Mutating a minibinder against a FixH family protein

The target is a FixH family protein from Myxococcales, possibly a single domain of it. Its binding site spans strands and adjoining loops, where methionines and threonines lie among acidic residues.

Target sequence: MASHRLPSLACTLPLAFAAALGLGCDGNGEDDAMDAGSDDGLRMCDQETRADDFAVDLSKMGERYVTTIVDAMPAEPTRGDNTWTVRLTDGSGAPVEGIAIDVKPWMPDHGHGTSVEEQVTEMGDGEYMFTPLNLHMAGYWEITLELTDAAGELDTVMFAVCVD

The binder has 65 residues and meets the target with two helices.

Starting sequence: NRRLIRELRRKLREAYRYYQRVYQRIKRRYKGNPEKAQQLYRILLEIYRAQVRKYIREYRRKLRQ

A model of the two together, with the target as the first chain:
């Protein structure tokens, strides 16, 4: 009987794409070293106190739904495009499907948001992926999610982030 | 610039690891529904390609200063 190990072979092609760019192969890919060169000055967000401690498992309770960050790319919010996946659960912890999500990024210090509309994809098990979440200006952002169920009832949560 | 190349490689590696995680989640969740899995794979691939293009554009811009 054939083994179940075929899935690992399907993941090899993207690395060949990156190598084809001629970036060199001395890459110590597992070095996870931090980028030291970008830290030679004060970072704006180091002084920001209004932002959440953004990470997987950060959650916000609305009136009806709990919204939890379950994945993000990049893992830390960045200036530019972000992809977030959240999970919606009800008061019993059950996944909530069929929610229409409107994502509204806003910079209160500047009085504007972004003109880039994100696409929301329902991934199953109460998970919803948004991309691109465009945070084009450095600073403090309030990311409001408006959650509308099939009956038209509105709930909201807000995630606060700062990007450098 | 060797610092800029290391930064690009780090970002590409992070994006690749992310897309592999999401791919495996879709595969597990929709094992019995390959049509749905395929729809989500197409969306995921589009997102990944767009992210790679953006990182390369940023790198080229930084080289120009």
């Amino acid at each position: 009987m054939a083994s179940h190990r075929l899935p690992s072979l399907a993941c090899t092609l993207p690395l060949a794409f990156a190598a084809a760019l001629g970036l060199g192969c001395d890459g110590n890919g597992e070095d996870d070293a931090m980028d030291a060169g970008s830290d030679d000055g004060l970072r704006m967000c180091d002084q920001e106190t209004r932002a959440d401690d953004f990470a997987v498992d950060l959650s916000k309770m609305g009136e009806r739904y709990v919204t939890t960050i379950v994945d993000a790319m990049p893992a830390e919010p960045t200036r530019g495009d972000n992809t977030w996946t959240v999970r919606l659960t009800d008061g019993s912890g059950a996944p909530v499907e069929g929610i229409a999500i409107d994502v509204k990024p806003w910079m209160p210090d500047h009085g504007h948001g972004t003109s880039v509309e994100e696409q929301v994809t329902e991934m199953g098990d109460g998970e919803y992926m948004f991309t691109p979440l465009n945070l084009h200006m450095a600073g403090y952002w309030e990311i409001t999610l408006e959650l509308t169920d099939a009956a038209g009832e509105l709930d909201t949560v807000m995630f606060a982030v700062c990007v450098d | 610039n060797r610092r800029l190349i290391r930064e690009l490689r780090r970002k590409l590696r992070e994006a690749y690891r992310y897309y592999q995680r999401v791919y495996q989640r879709i595969k597990r969740r929709y094992k019995g529904n390959p049509e749905k899995a395929q729809q989500l794979y197409r969306i995921l691939l589009e997102i990944y390609r767009a992210q790679v293009r953006k990182y390369i554009r940023e790198y080229r811009r930084k080289l120009r200063q």

All structures and effects described here come from computation, not from experiment. Each variant is built on the best design so far and compared with it, and its mutations are kept only where stated. Mutated residues always belong to the binder.

Problem. In helix 1, E7 has no steady contact, Y16 meets target C11 and P14, and Y18 lies against target D71, A72 and M73. In helix 2, Y55 grazes target M73 and P74. With E7→Y/Y16→M/Y18→R/Y55→F, would the modelled complex be more or less stable?

Solution. It is predicted to be less stable, with a different pose. Y7 reaches target M34 and R18 forms a salt bridge with target D71, while M16 and F55 hold nothing steadily. Losing the rings at 16 and 18 may matter, but the effects cannot be separated.

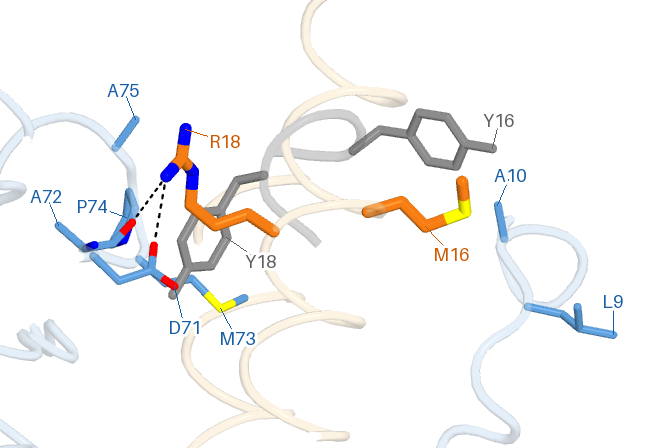
Y18→R and Y16→M near target L9, A10 and D71 to A75, with old side chains gray, new ones orange and target residues blue. Throughout, dashed lines are the polar contacts of just the one model drawn; the discussion ignores those that don't recur across predictions.

Problem. Binder R3 hydrogen-bonds to the backbone of target G37, and Y48 in helix 2 rests on target P14. Is R3→Q/Y48→L predicted to bind less well than the best design so far?

Solution. No, predicted binding is about the same. Q3 loses its partner and L48 moves to target F17, suggesting that neither original contact is essential.

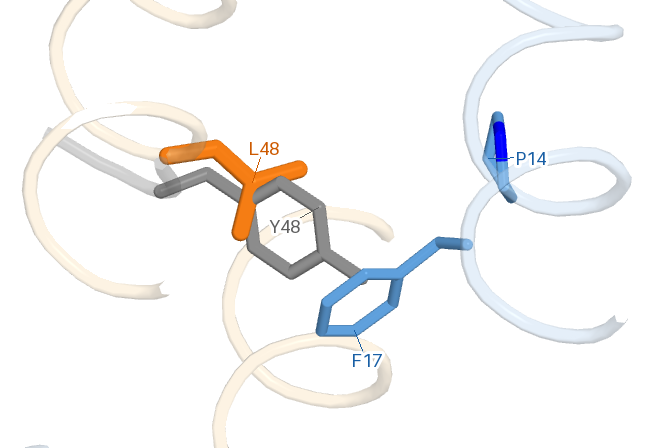
Y48→L with target P14 and F17.

Problem. L8 in helix 1 has no steady target contact. Evaluate the effect of L8→F on predicted affinity.

Solution. There is no discernible effect on predicted affinity. F8 also finds no partner, so the ring probably adds nothing to the interface.

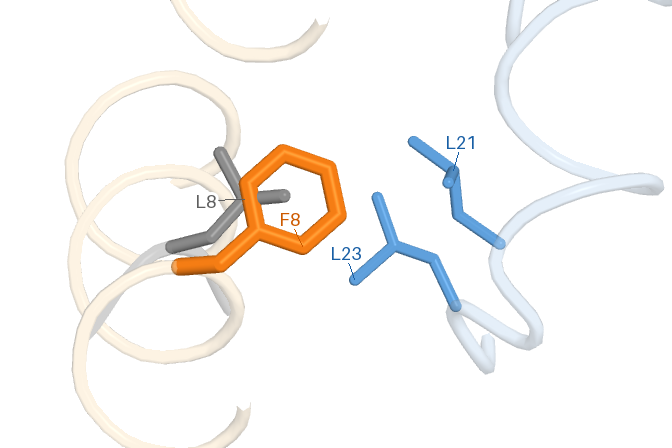
L8→F with target L21 and L23.

Problem. Suppose I introduce E7→N, replacing a glutamate with no lasting target contact. What happens to predicted binding?

Solution. Predicted binding stays put. N7 is equally unengaged, so this charge seems to matter little.

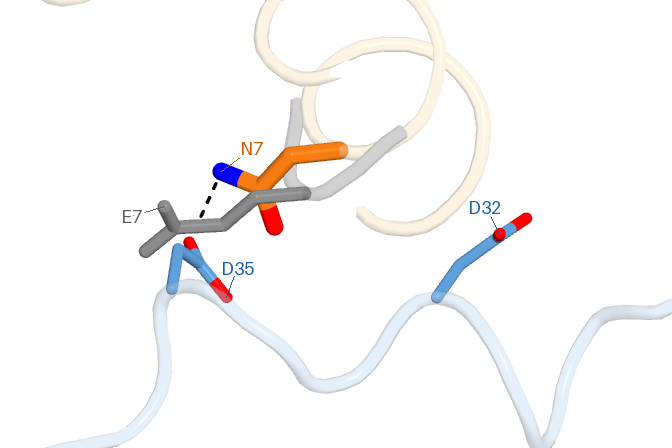
E7→N with target D32 and D35.

Problem. In helix 2, L40 brushes target T121 to M123, and I43 sits on target T121. Would L40→Y/I43→A make the modelled complex more or less stable?

Solution. It is predicted to be far less stable. Y40 lies along target E122 to G124, A43 hardly reaches T121, and binder I26 and R29 lose contacts with target M123. The tyrosine may crowd this strand, or the alanine may leave a gap.

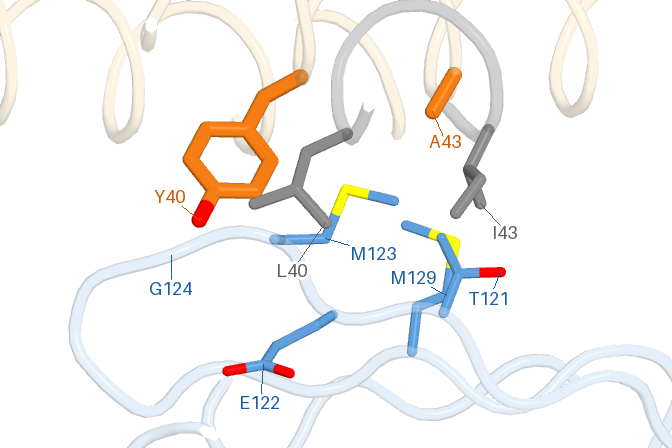
L40→Y/I43→A with target T121 to G124 and M129.

Problem. In helix 1, E7 lacks a steady partner, while R21 forms a salt bridge with target D71. Is E7→K/R21→H predicted to bind less well than the best design so far?

Solution. Yes, it is expected to bind much less well. K7 only skims target D35, H21 scarcely reaches D71, and binder E14 loses its hydrogen bond to target A75. The broken salt bridge is a plausible contributor.

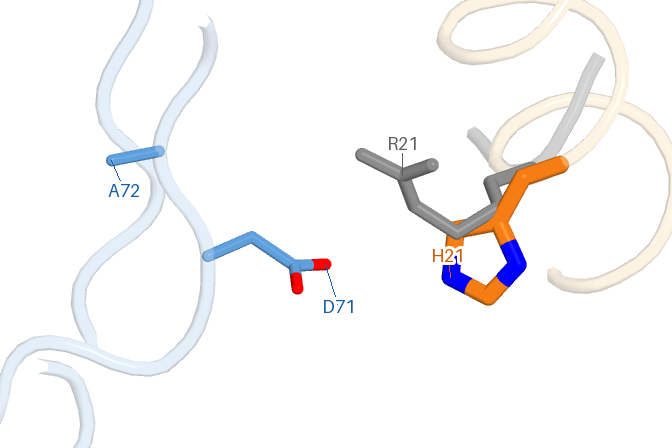
R21→H with target D71 and A72.

Problem. Evaluate the effect on predicted affinity of R21→H alone, again replacing the arginine paired with target D71.

Solution. Predicted affinity decreases. H21 hydrogen-bonds to D71, but a shorter, mostly neutral side chain probably cannot replace arginine's attraction to the carboxylate.

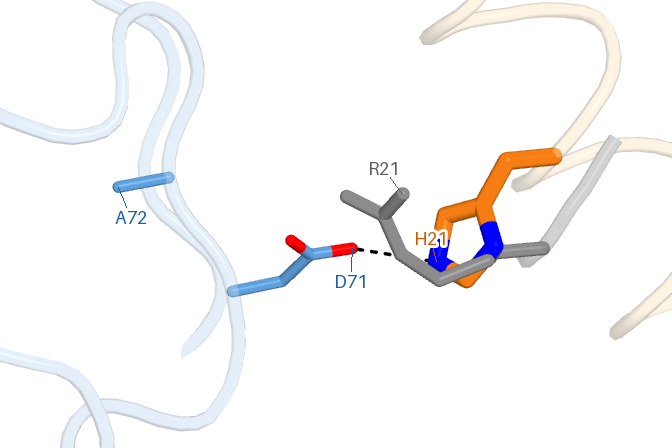
R21→H beside target D71 and A72.

Problem. Along helix 1, R3 meets target G37, A15 rests on target M73, and Q20 grazes target C11 and P14. R29 hydrogen-bonds to the target backbone at M123 and G124 and pairs with E127. If I introduce R3→Y/A15→H/Q20→I/R29→S, what happens to predicted binding?

Solution. Predicted binding decreases sharply. The binder cannot be placed reliably, so its new contacts are unknown. Losing the R29 network is one possible cause.

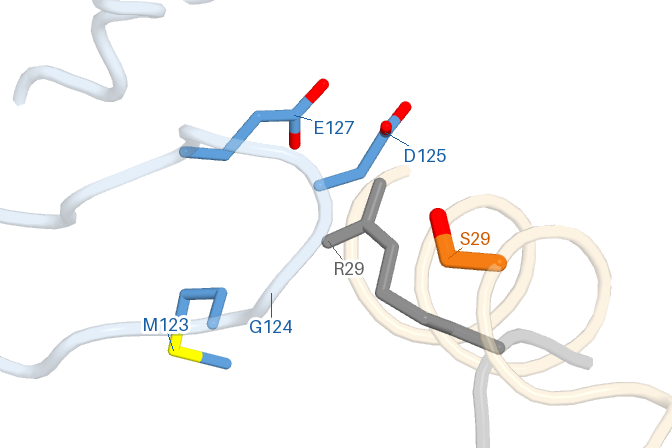
R29→S with target M123, G124, D125 and E127.

Problem. V22 in helix 1 lightly touches target D71 and M123. With V22→F, would the modelled complex be more or less stable?

Solution. It is predicted to be far less stable, and no trustworthy pose emerges. A phenyl ring may be too large for this space, though there are no contacts to confirm that.

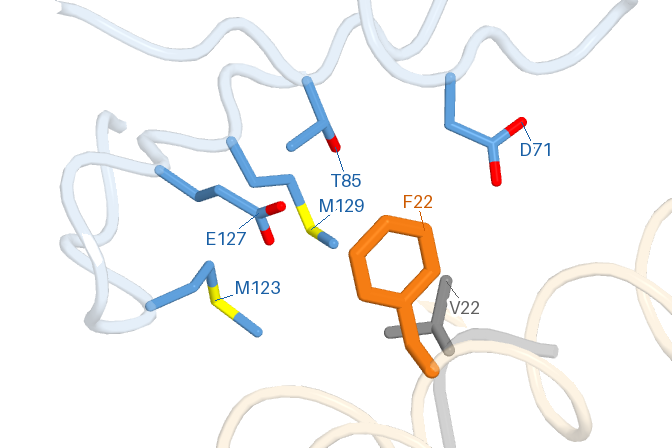
V22→F with target D71, T85, M123, E127 and M129.

Problem. Binder R29 engages target M123 to D125 and E127, while V52 in helix 2 touches target F17. Is R29→K/V52→F predicted to bind less well than the best design so far?

Solution. Yes, predicted binding is far weaker. K29 keeps the salt bridge but loses the hydrogen bond to M123, binder Y30 stops packing against that methionine, and F52 meets target L21. Charge alone may be insufficient at 29, although F52 could share the blame.

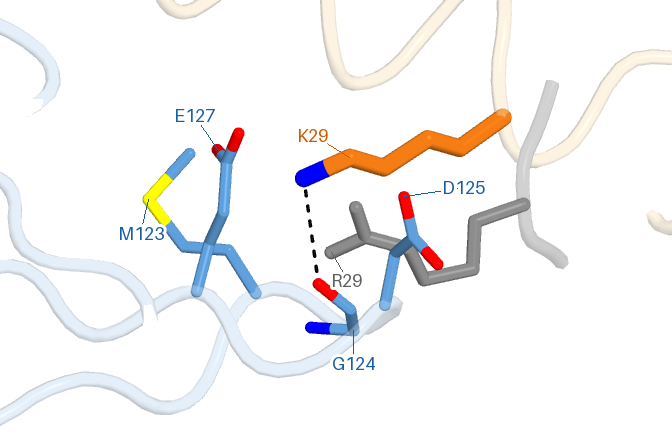
R29→K with target M123, G124, D125 and E127.

Problem. Binder L8 has no steady partner, A15 touches target M73, R21 pairs with target D71, and R25 pairs with target D71 and E127. Evaluate the effect of L8→M/A15→L/R21→H/R25→N on predicted affinity.

Solution. Predicted affinity decreases greatly, and the binder sits differently. M8 stays free, L15 grazes target D81, H21 rests on M73, and N25 hydrogen-bonds to D71. Removing positive charges that face acidic residues probably contributes.

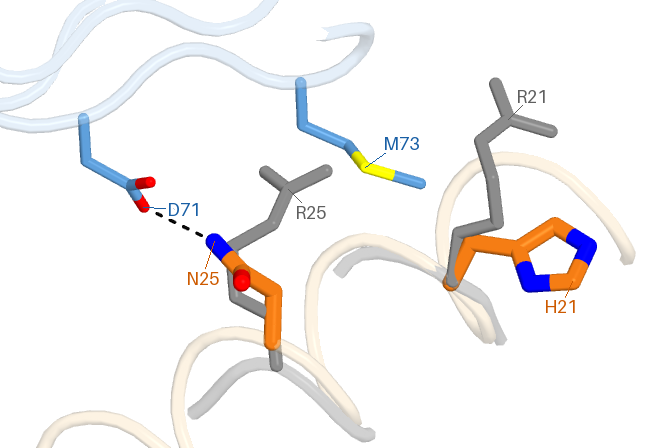
R25→N and R21→H with target D71 and M73, the old binder overlaid on the new pose.

Problem. Binder Y18 lies against target D71, A72 and M73. If I introduce Y18→F, what happens to predicted binding?

Solution. Predicted binding increases, and this becomes the best design so far. F18 keeps those contacts and adds target T83 and M129. Without its hydroxyl, the ring probably settles more easily between the methionines.

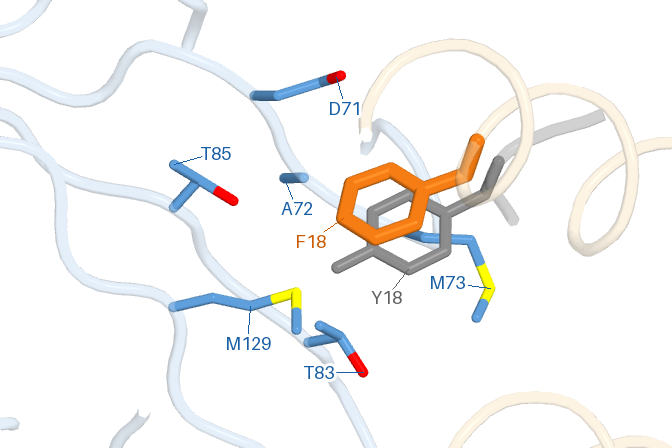
Y18→F with target D71, A72, M73, T83, T85 and M129.

Problem. Binder R25 now pairs with target E127, and Y48 only brushes target A10 and P14. Would R25→K/Y48→I make the modelled complex more or less stable?

Solution. It is predicted to be more stable, and both mutations carry forward alongside F18. K25 preserves the salt bridge, while I48 nestles against target F17, L21 and M73. That nonpolar packing may explain the gain, but neither mutation is tested alone.

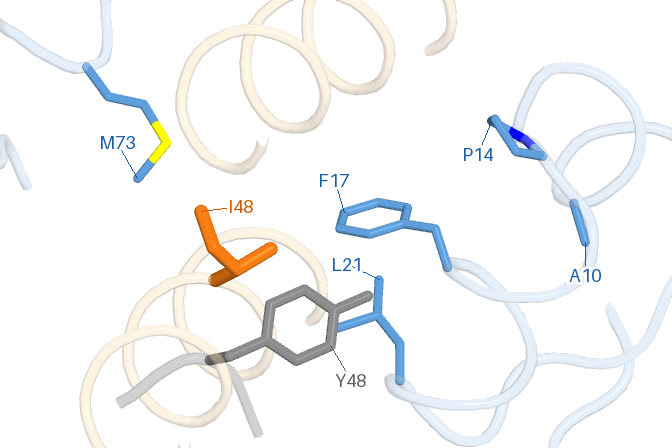
Y48→I with target A10, P14, F17, L21 and M73.

Problem. Binder L8 and R9 now touch target L9 and T12, respectively. In helix 2, I47 covers target T83, M129 and T131, and I48 meets target F17, L21 and M73. Is L8→H/R9→E/I47→Q/I48→V predicted to bind less well than the best design so far?

Solution. No, it is expected to bind about as well. H8 and E9 keep the same partners, Q47 makes only glancing contacts, and V48 retains M73. Gains elsewhere, including a salt bridge from binder R29 to target E122, may offset the losses.

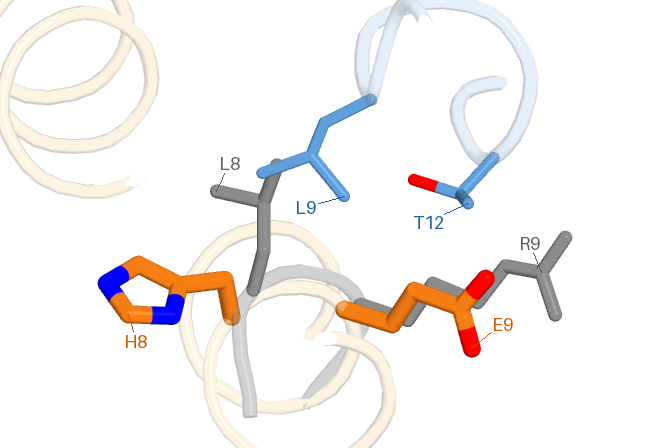
R9→E and L8→H with target L9 and T12, the old binder overlaid on the new pose.

Problem. Binder I43 now just grazes target T121. Evaluate the effect of I43→Y on predicted affinity.

Solution. Predicted affinity shows no discernible change. Y43 reaches target Q119 and hydrogen-bonds to the backbone of target T131, but binder E14 and I26 lose contacts, perhaps cancelling the benefit.

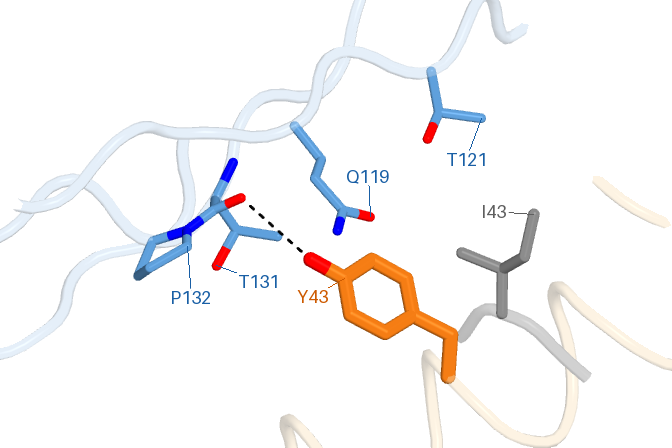
I43→Y with target Q119, T121, T131 and P132.

Problem. Binder F18 touches target D71 to M73 and T83, and K25 pairs with target E127. Suppose I introduce F18→W/K25→R. What happens to predicted binding?

Solution. Predicted binding holds about level, so F18 and K25 remain. W18 lies on target M73, T83 and M129, and R25 keeps the salt bridge. Each replacement appears to do its predecessor's job.

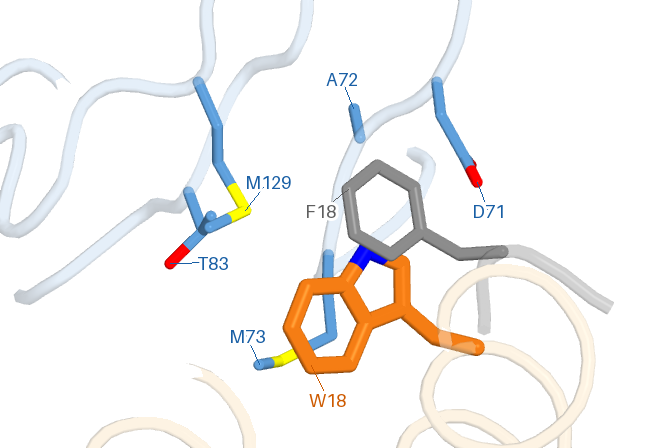
F18→W with target D71, A72, M73, T83 and M129.

Problem. Y30 in helix 1 leans on target M123 and hydrogen-bonds to its backbone. With Y30→Q, would the modelled complex be more or less stable?

Solution. It is predicted to be less stable. Q30 makes no lasting contact, probably because glutamine lacks the reach and broad surface of tyrosine.

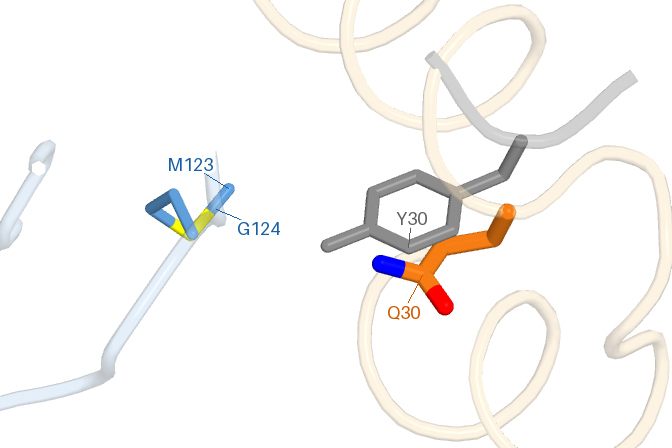
Y30→Q with target M123 and G124.

Problem. Binder L8 touches target L9, L12 brushes target L9 and L13, Y16 rests on target P14 and F17, and L40 skims target T121 to M123. Is L8→K/L12→G/Y16→R/L40→V predicted to bind less well than the best design so far?

Solution. Yes, predicted binding is much weaker, in a different pose. K8 and V40 have no steady partners, while G12 and R16 just reach target G22 and L23, respectively. Lost nonpolar surface may contribute, as may glycine's tendency to destabilize helices.

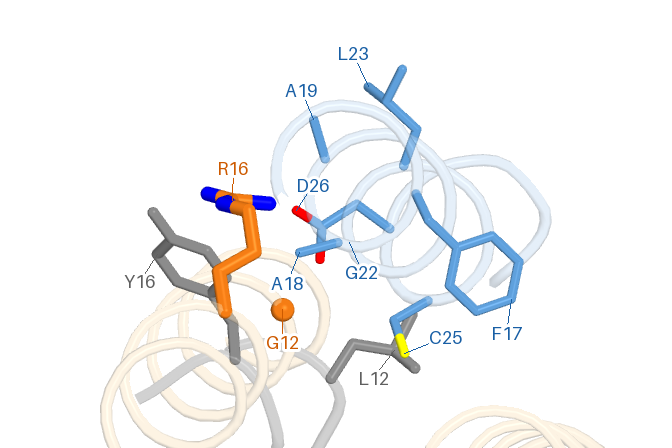
Y16→R and L12→G with target F17, G22, L23 and their neighbours.

Problem. Binder F18 meets target D71 to M73 and T83. In helix 2, L45 grazes target A20 and L21, I48 contacts target F17, L21 and M73, and Q51 touches target M73 and hydrogen-bonds to the D81 backbone. Evaluate the effect of F18→W/L45→Y/I48→Y/Q51→H on predicted affinity.

Solution. Predicted affinity increases, and all four mutations are kept. W18 covers target M73, T83 and M129, while H51 fits against target M73, D81 and N82 and hydrogen-bonds to T83. Neither new tyrosine has a steady partner. W18 and H51 may complement each other around T83, but no single mutation can be credited.

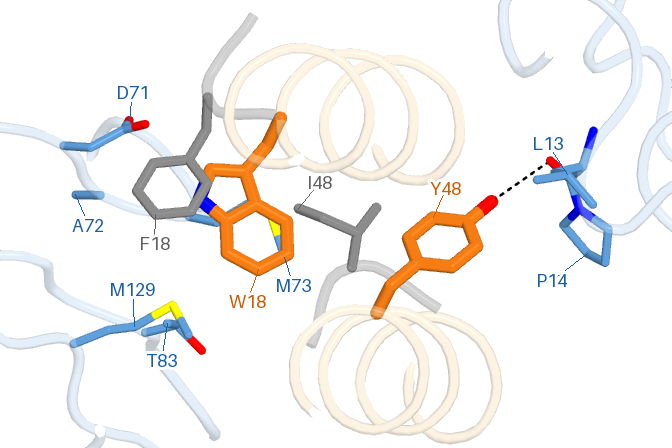
F18→W and I48→Y with target L13, P14, D71 to M73, T83 and M129.

That variant is the best overall and is predicted to bind far better than the starting design, with a confidently modelled interface. Its net mutations are Y18→W/R25→K/L45→Y/Q51→H, since position 48 has returned to tyrosine.

Final sequence: NRRLIRELRRKLREAYRWYQRVYQKIKRRYKGNPEKAQQLYRILYEIYRAHVRKYIREYRRKLRQ

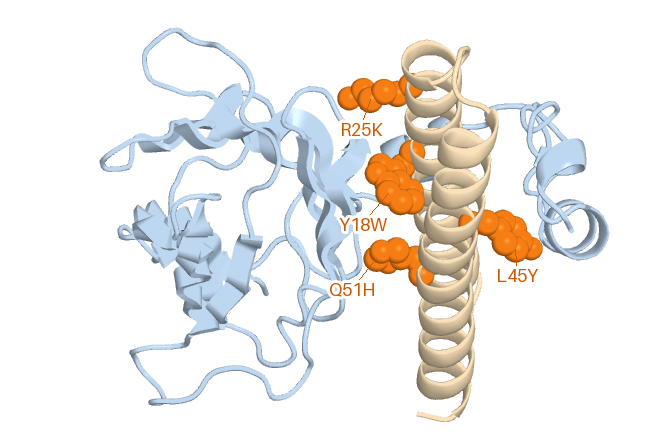
The final complex, with the target pale blue, the binder pale orange and side chains that differ from the start as orange spheres.

The predictions favor a binder that covers the target's methionines and places positive charges beside its acidic residues. Position 18 suits phenylalanine or tryptophan over target M73, T83 and M129. Arginine at 21 pairs with target D71, and either lysine or arginine at 25 pairs with target E127. Tyrosine at 30 holds target M123, supported by arginine at 29, though the evidence for 29 comes only from combined mutations.

On helix 2, the favored design puts histidine at 51 near target T83, lysine at 54 against target D81, and isoleucines at 43 and 47 on the strands, where some substitution is tolerated. Contacts with the target's N-terminal stretch come and go and are absent from the final interface, so they look like a poor foundation. The predictions argue against histidine at 21, a bulky ring at 22 and glutamine at 30 and, less directly, against arginine at 18, a neutral residue at 25, a shorter side chain at 29, or tyrosine at 40 combined with alanine at 43.